# Mutations in a nanobody designed against quinol monooxygenase

Target, quinol monooxygenase from Nitrobacteraceae: MIYVVATLSVKPEARAELMEAAKACIAETRKEAGNIAYDLHESVTDPTRMVFVEQWENAEALVPHRTQEHMKTFGRVAVKCFSAPPKIEIITPADVVVR

Starting nanobody, numbered sequentially along the chain: EVQLVESGGGLVQPGRSLTLSCAASGFTIDDYFMTWYRQAPGKQRELVAFIYEEMPQTADSVKGRFTISRDNAKNSIYLQMNSLRPEDTALYYCAAPVSSERKSSRQAVYWGQGTQVTVSS

The predicted pose of the binder on its target:
């Protein structure tokens, strides 16, 4: 089981457009084999910062995810909304304790 | 082993053009955001352009003058720089969001060493 954290730098005037496009991408991603969790979060202190927090069964599930049609559709909108390329962190946890 | 090798820099007169190349090895560029940055002496690093698949984006400071492109068959990205100005003088380098040499839970931005562009009379 892995986590993915995708940190986005979003133009202030494009925030609403990005969030709207993300809803469809989120809904379709949650149907993919191996997706456990997938959602976009806004920073409460930095309006240019948004973060995808994702959980996947394994890194192999990420390979088909990159080429899904909903990802391409989202990418076409997102590239125009970004002020910088996203930072993608793929995290293999040593342990996860749910409290 | 990840490598990014920039080339095509040089000394040019204002108003001229240059094409920079960034050849990638150790990974395929297909599914990554690929980026050009520049840094002038005494200045902070500045984003110039980035590309995802066939969709480019350029910084406002160079919009209409610079164009980023990619060639997946050559595993390379390019920066076409037209109407060069003295303020474009900088070390230009490409970057990719890849871990060096191994599959790791750590992600880092890998930076090329850069190619110098000098715009002067």
């Amino acid at each position: 089981m892995i986590y993915v954290v995708a940190t986005l730098s979003v133009k202030p005037e494009a925030r609403a457009e990005l969030m709207e496009a993300a809803k469809a991408c989120i809904a379709e991603t949650r149907k993919e084999a191996g997706n456990i969790a997938y959602d976009l979060h806004e920073s409460v202190t930095d309006p240019t910062r948004m973060v995808f927090v994702e959980q996947w069964e394994n890194a192999e599930a990420l390979v088909p995810h990159r080429t899904q049609e909903h990802m391409k559709t989202f990418g076409r909108v997102a590239v125009k909304c970004f002020s910088a390329p996203p930072k993608i962190e793929i995290i293999t946890p040593a342990d996860v304790v749910v409290r | 082993e990840v490598q990014l090798v920039e080339s095509g820099g040089g000394l040019v007169q204002p108003g001229r053009s240059l094409t920079l190349s960034c050849a990638a090895s150790g990974f395929t560029i297909d599914d990554y955001f690929m980026t050009w940055y520049r840094q002038a002496p005494g200045k902070q690093r500045e984003l110039v352009a980035f590309i995802y698949e066939e969709m480019p984006q350029t910084a406002d400071s160079v919009k209409g003058r610079f164009t980023i492109s990619r060639d997946n068959a050559k595993n390379s990205i390019y920066l076409q720089m037209n109407s060069l100005r003295p303020e474009d003088t900088a070390l230009y380098y490409c970057a990719a969001p890849v871990s060096s040499e191994r599959k790791s839970s750590r992600q880092a931005v890998y930076w090329g060493q850069g190619t110098q562009v000098t715009v002067s009379s």

All structures and outcomes here come from computational prediction, and none is measured in an assay.

## S105Y+Q107M

The binder's CDR3 residues Ser105 and Gln107 make no stable target contact. Under S105Y+Q107M, the predicted interaction is essentially unaffected, and the starting design remains the reference. Tyr105 reaches target Ala59 and Glu60, Met107 meets target Ile90, and binder Gln57 gains a hydrogen bond to target Lys11, all without evident benefit.

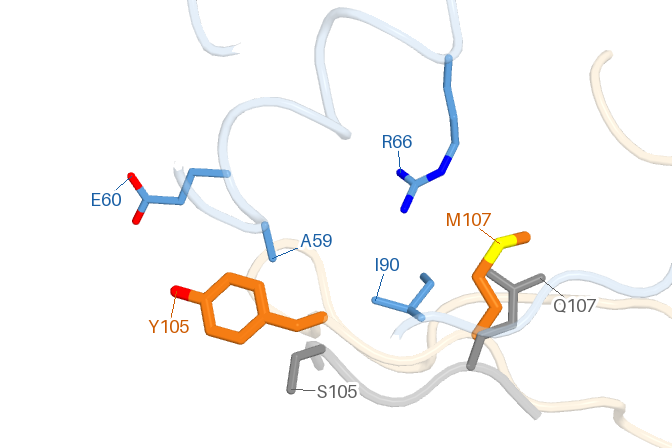
S105Y+Q107M near target Ala59, Glu60 and Ile90, with old side chains gray (overlaid on the new pose), new ones orange and target residues blue. Each close-up shows one of several predicted models, with close polar atoms joined by dashes; the text goes by what most predictions agree on, which may be fewer bonds.

## Q107N

This mutation shortens binder Gln107, which has no steady partner. The mutant is expected to bind on par with the reference, and is not kept. Asn107 is equally unengaged, which probably explains the tolerance.

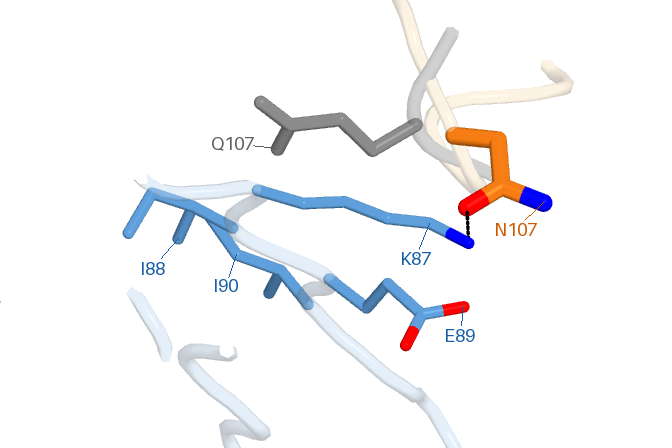
Q107N beside target Lys87 through Ile90.

## F33M+T35W+M55N

In CDR1, Phe33 lies against target Phe82, Pro85 and Pro86, and Thr35 against Pro85; in CDR2, Met55 touches target Gly75 and Val79. With F33M+T35W+M55N applied, predicted binding is reduced, and the reference stands. No reliable pose emerges. Ring loss at 33 or crowding at 35 could contribute, but no mutation is isolated.

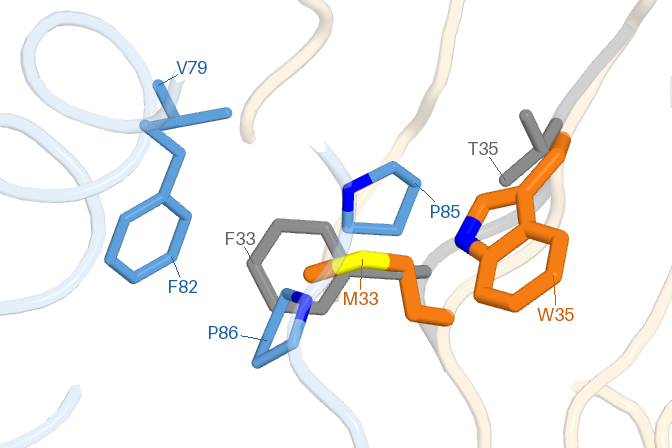
F33M+T35W near target Val79, Phe82, Pro85 and Pro86.

## F33R

Binder Phe33, which covers target Phe82, Pro85 and Pro86, now changes alone. With F33R in the binder, predicted affinity falls sharply, and the mutation is dropped. The binder cannot be confidently placed, probably because a charged side chain suits this nonpolar patch poorly.

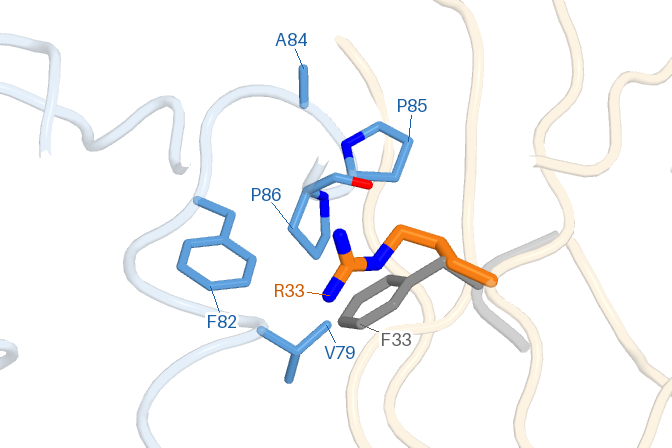
F33R, overlaid on the earlier pose, near target Phe82, Pro85 and Pro86.

## R106K

Arg106 in CDR3 lacks a persistent target contact. R106K is predicted to perform like the reference and is not retained. Lys106 is also unengaged. Elsewhere, binder Asp31 gains a salt bridge to target Lys72, and binder Tyr52 and Glu53 meet target Arg76, with no apparent advantage.

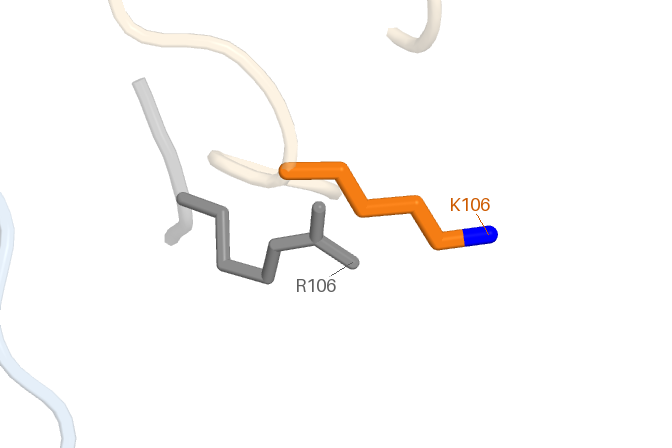
R106K, with the old binder overlaid on the new pose and no target residue close enough to draw.

## F50I+Y52E

In CDR2, Phe50 spans the target loop from Phe82 to Pro85, and Tyr52 rests on the target helix at Gly75. Under F50I+Y52E, the modelled interaction is strongly disfavoured, so both aromatics stay. The pose becomes uncertain, plausibly through loss of broad ring surfaces, although either mutation could be responsible.

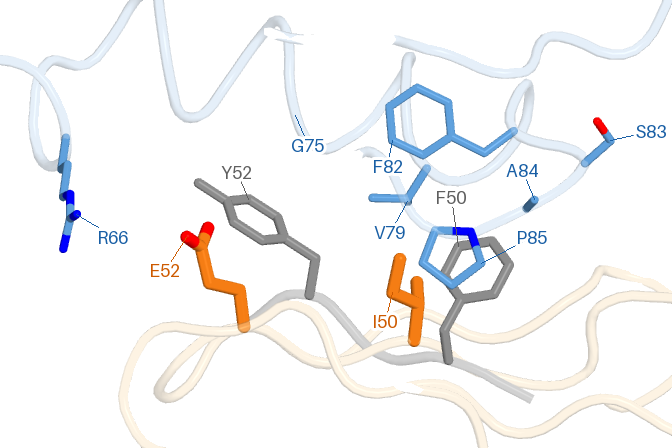
F50I+Y52E near target Gly75, Val79 and Phe82 through Pro85.

## E54D+M55E

Binder Glu54 has no stable partner, while Met55 touches target Gly75 and Val79. E54D+M55E is predicted to bind more strongly, and becomes the reference. Asp54 stays free, and Glu55 lies against target Arg76 and Val79. A carboxylate may suit the nearby arginine, though no salt bridge is seen and neither mutation is tested alone.

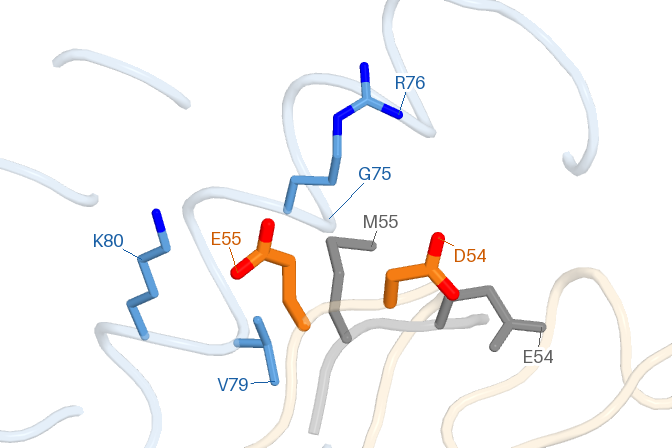
E54D+M55E near target Gly75, Arg76, Val79 and Lys80.

## Q57Y

In this reference, Gln57 of CDR2 leans on target Val79. With Q57Y applied, modelled binding is reduced, and glutamine stays. Tyr57 contacts target Ser83 instead, while binder Phe50 loses that contact, suggesting that the ring disturbs neighbouring packing.

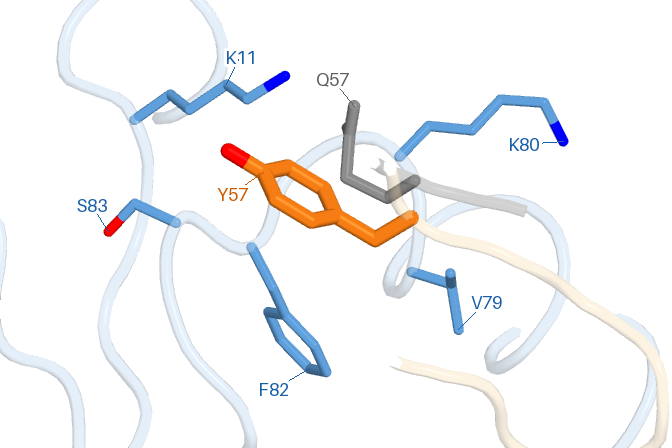
Q57Y near target Val79, Phe82 and Ser83.

## Y52L

Binder Tyr52 covers target Gly75 and Val79. When Y52L is introduced, predicted affinity falls, and the mutation is discarded. Leu52 keeps only the Val79 contact. Glycine leaves the helix backbone exposed, and a flat ring probably covers it better than a branched side chain.

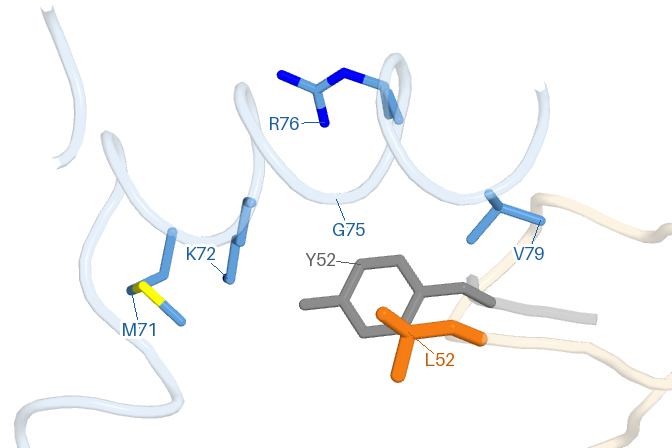
Y52L facing target Gly75 and Val79.

## Y52D+Q57V+A108V

Binder Tyr52 touches target Gly75 and Val79, binder Gln57 shares Val79, and Ala108 of CDR3 grazes target Ile88. Y52D+Q57V+A108V is predicted to underperform the reference by a wide margin and is set aside. No dependable pose results. Losing Tyr52 is a plausible cause, given Y52L, but the other mutations may contribute.

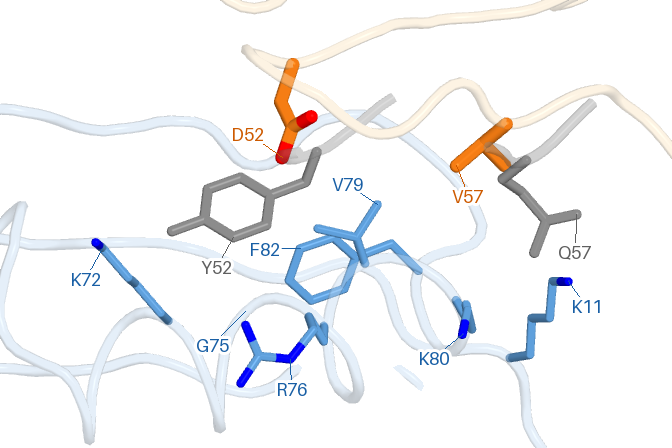
Y52D+Q57V near target Gly75, Val79 and Lys80.

## T35M+E53W

Binder Thr35 touches target Pro85, and Glu53 of CDR2 forms a salt bridge with target Arg76. Under T35M+E53W, the predicted interaction is disfavoured, leaving the reference unchanged. Met35 retains Pro85, and Trp53 trades the salt bridge for target Met71, Lys72 and Gly75. Binder Phe33, Leu47 and Phe50 lose target Val79, Ala84 and Ser83, respectively, so added bulk at either site may unsettle the central packing.

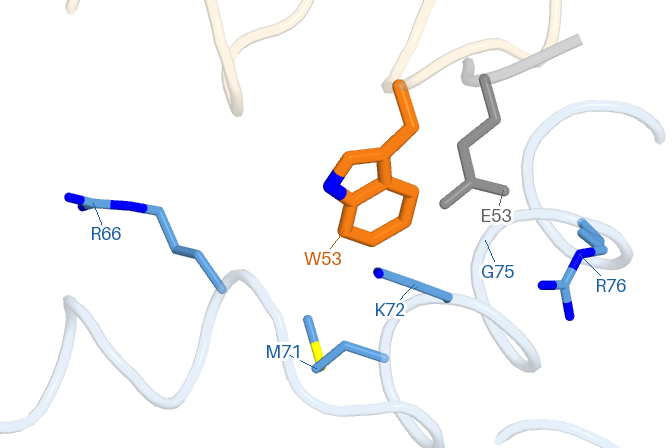
E53W near target Met71, Lys72, Gly75 and Arg76.

## T35Y+Q57W

Binder Thr35 and Gln57 rest on target Pro85 and Val79, respectively. T35Y+Q57W is expected to bind more weakly than the reference, and is not kept. Both contacts persist, and Trp57 hydrogen-bonds to the backbone of target Phe82, but the pose shifts. Binder Phe33 exchanges target Val79 and Phe82 for Ile88, binder Phe50 gains target Pro86, and binder Leu47 loses target Ala84. The larger rings may push the binder out of register.

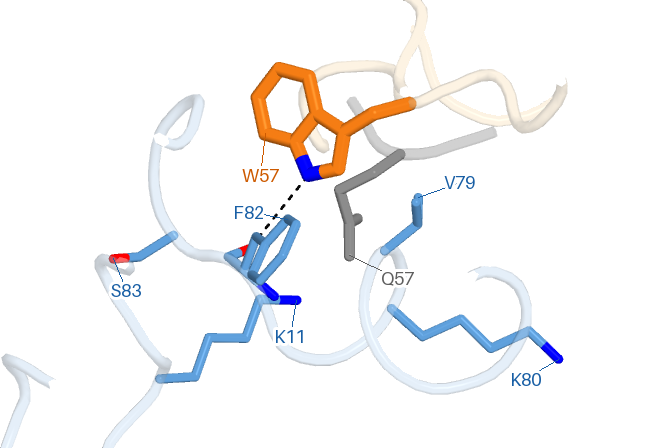
Q57W near target Val79, Lys80 and Phe82.

## F33W

Binder Phe33 sits among target Val79, Phe82, Pro85 and Pro86. With F33W applied, predicted binding is greatly enhanced, and this mutant becomes the reference. Trp33 keeps those partners and adds target Ala78, while binder Asp31 gains target Thr67. The larger indole probably fills the hydrophobic space between helix and loop more completely.

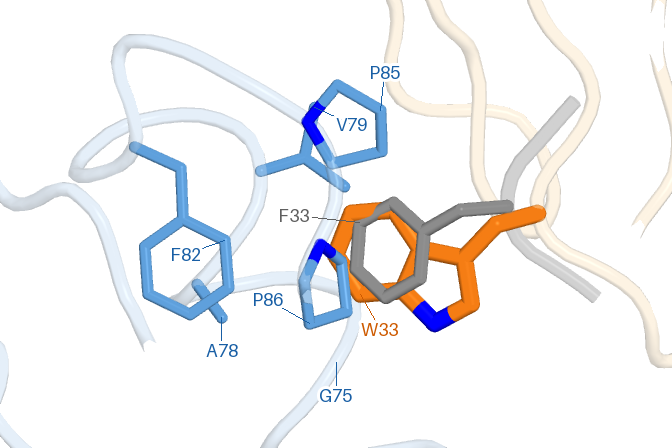
F33W among target Ala78, Val79, Phe82, Pro85 and Pro86.

## P97I

Pro97 in CDR3 makes no lasting target contact. When P97I is introduced, predicted affinity holds, and the reference keeps proline. Ile97 reaches target Pro85, Pro86 and Ile88, so the contacts do not explain the lack of gain.

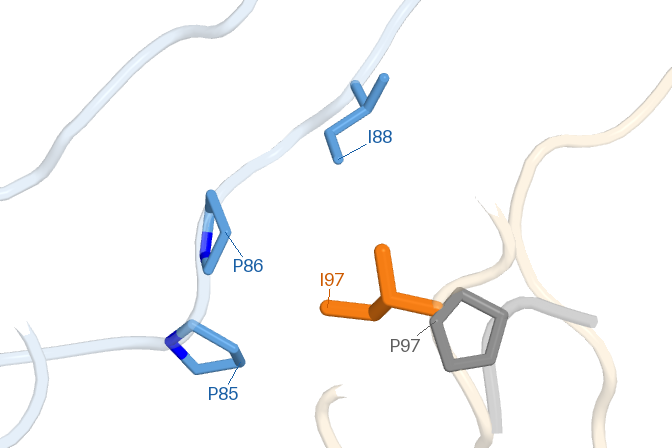
P97I beside target Pro85, Pro86 and Ile88.

## Y32T+F50R+S105T

Binder Tyr32 touches target Arg66, Phe50 covers target Val79 and Phe82 through Pro85, and Ser105 brushes target Ile90. Y32T+F50R+S105T is predicted to fall far short of the reference and is dropped. Its placement is unreliable. Burying a charge at 50 is a likely liability, though the effects cannot be separated.

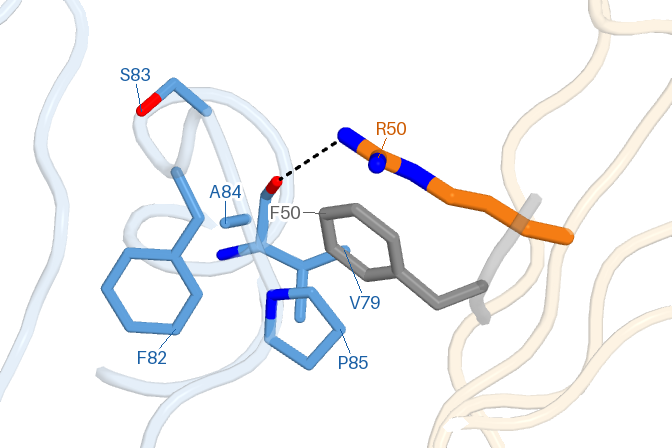
F50R near target Val79 and Phe82 through Pro85.

## Y52S+Q57D+S104V

Binder Tyr52 now contacts target Lys72, Gly75 and Val79, and binder Gln57 hydrogen-bonds to the backbone of target Val79 and Lys80; Ser104 of CDR3 is unengaged. Under Y52S+Q57D+S104V, the computed interaction is strongly disfavoured, and the reference stands. No trustworthy pose forms. Possible causes include ring loss at 52 and aspartate's inability to donate side-chain hydrogen bonds at 57.

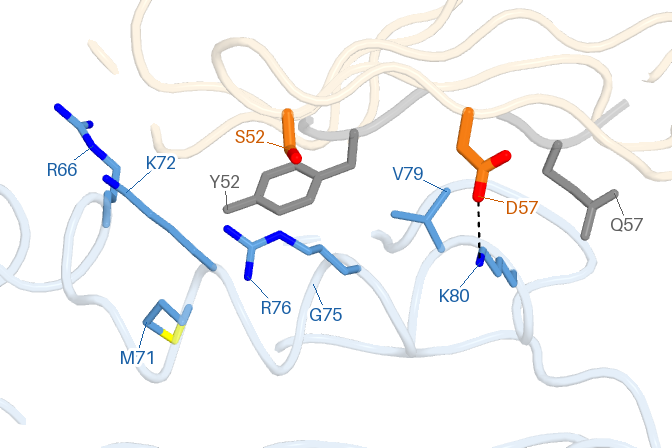
Y52S+Q57D near target Lys72, Gly75, Val79 and Lys80.

## D31G+E53F+Q57N

Binder Asp31 touches target Thr67 and forms a salt bridge with Lys72. Binder Glu53 touches target Lys72 and pairs with Arg76, while binder Gln57 bonds to the target backbone at Val79 and Lys80. D31G+E53F+Q57N is predicted to bind more strongly, and becomes the reference.

Gly31 only skims target Arg66 and Thr67, Phe53 lies on target Thr67, Met71 and Lys72, and Asn57 hydrogen-bonds to the target backbone at Val79 and Phe82. Binder Trp33, Phe50 and Tyr52 lose target Ala78, Val79 and Lys72, respectively. The new packing and hydrogen bonding may outweigh these losses and the missing salt bridges, but no single mutation can be credited.

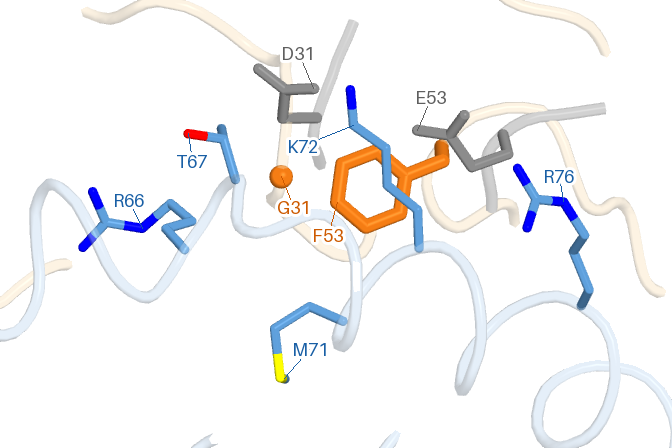
D31G+E53F near target Arg66, Thr67, Met71 and Lys72.

## D31G+F33W+E53F+E54D+M55E+Q57N

The best design overall combines the retained mutations. Its interface is confidently modelled, and its predicted binding far exceeds that of the starting nanobody.

Final sequence: EVQLVESGGGLVQPGRSLTLSCAASGFTIDGYWMTWYRQAPGKQRELVAFIYFDEPNTADSVKGRFTISRDNAKNSIYLQMNSLRPEDTALYYCAAPVSSERKSSRQAVYWGQGTQVTVSS

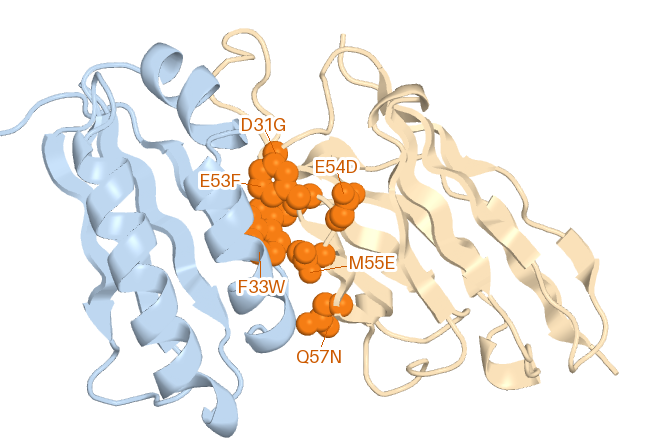
The final complex, with the target pale blue, the binder pale orange and side chains that differ from the start as orange spheres.

The predictions favour aromatic coverage of the target's helix and adjoining loop, chiefly from CDR1 and CDR2. The clearest preferences, each isolated by a single mutation, are tryptophan at binder position 33, against target Val79, Phe82, Pro85 and Pro86, and tyrosine over leucine at 52, against target Gly75 and Val79. Binder Phe50 and framework Leu47 complete the nonpolar cover around target Ala84 and Pro85.

Around this core, combined mutations suggest phenylalanine at 53 near target Met71, glutamate at 55 beside target Arg76, and a compact amide at 57 that bonds to the target backbone. The predictions disfavour arginine at 33 and tyrosine at 57 and, less certainly, charge at 50 or 52, tryptophan at 57 and bulk at 35. The added CDR3 contacts bring no predicted gain, suggesting that the fit of the aromatic core matters more than extending the interface.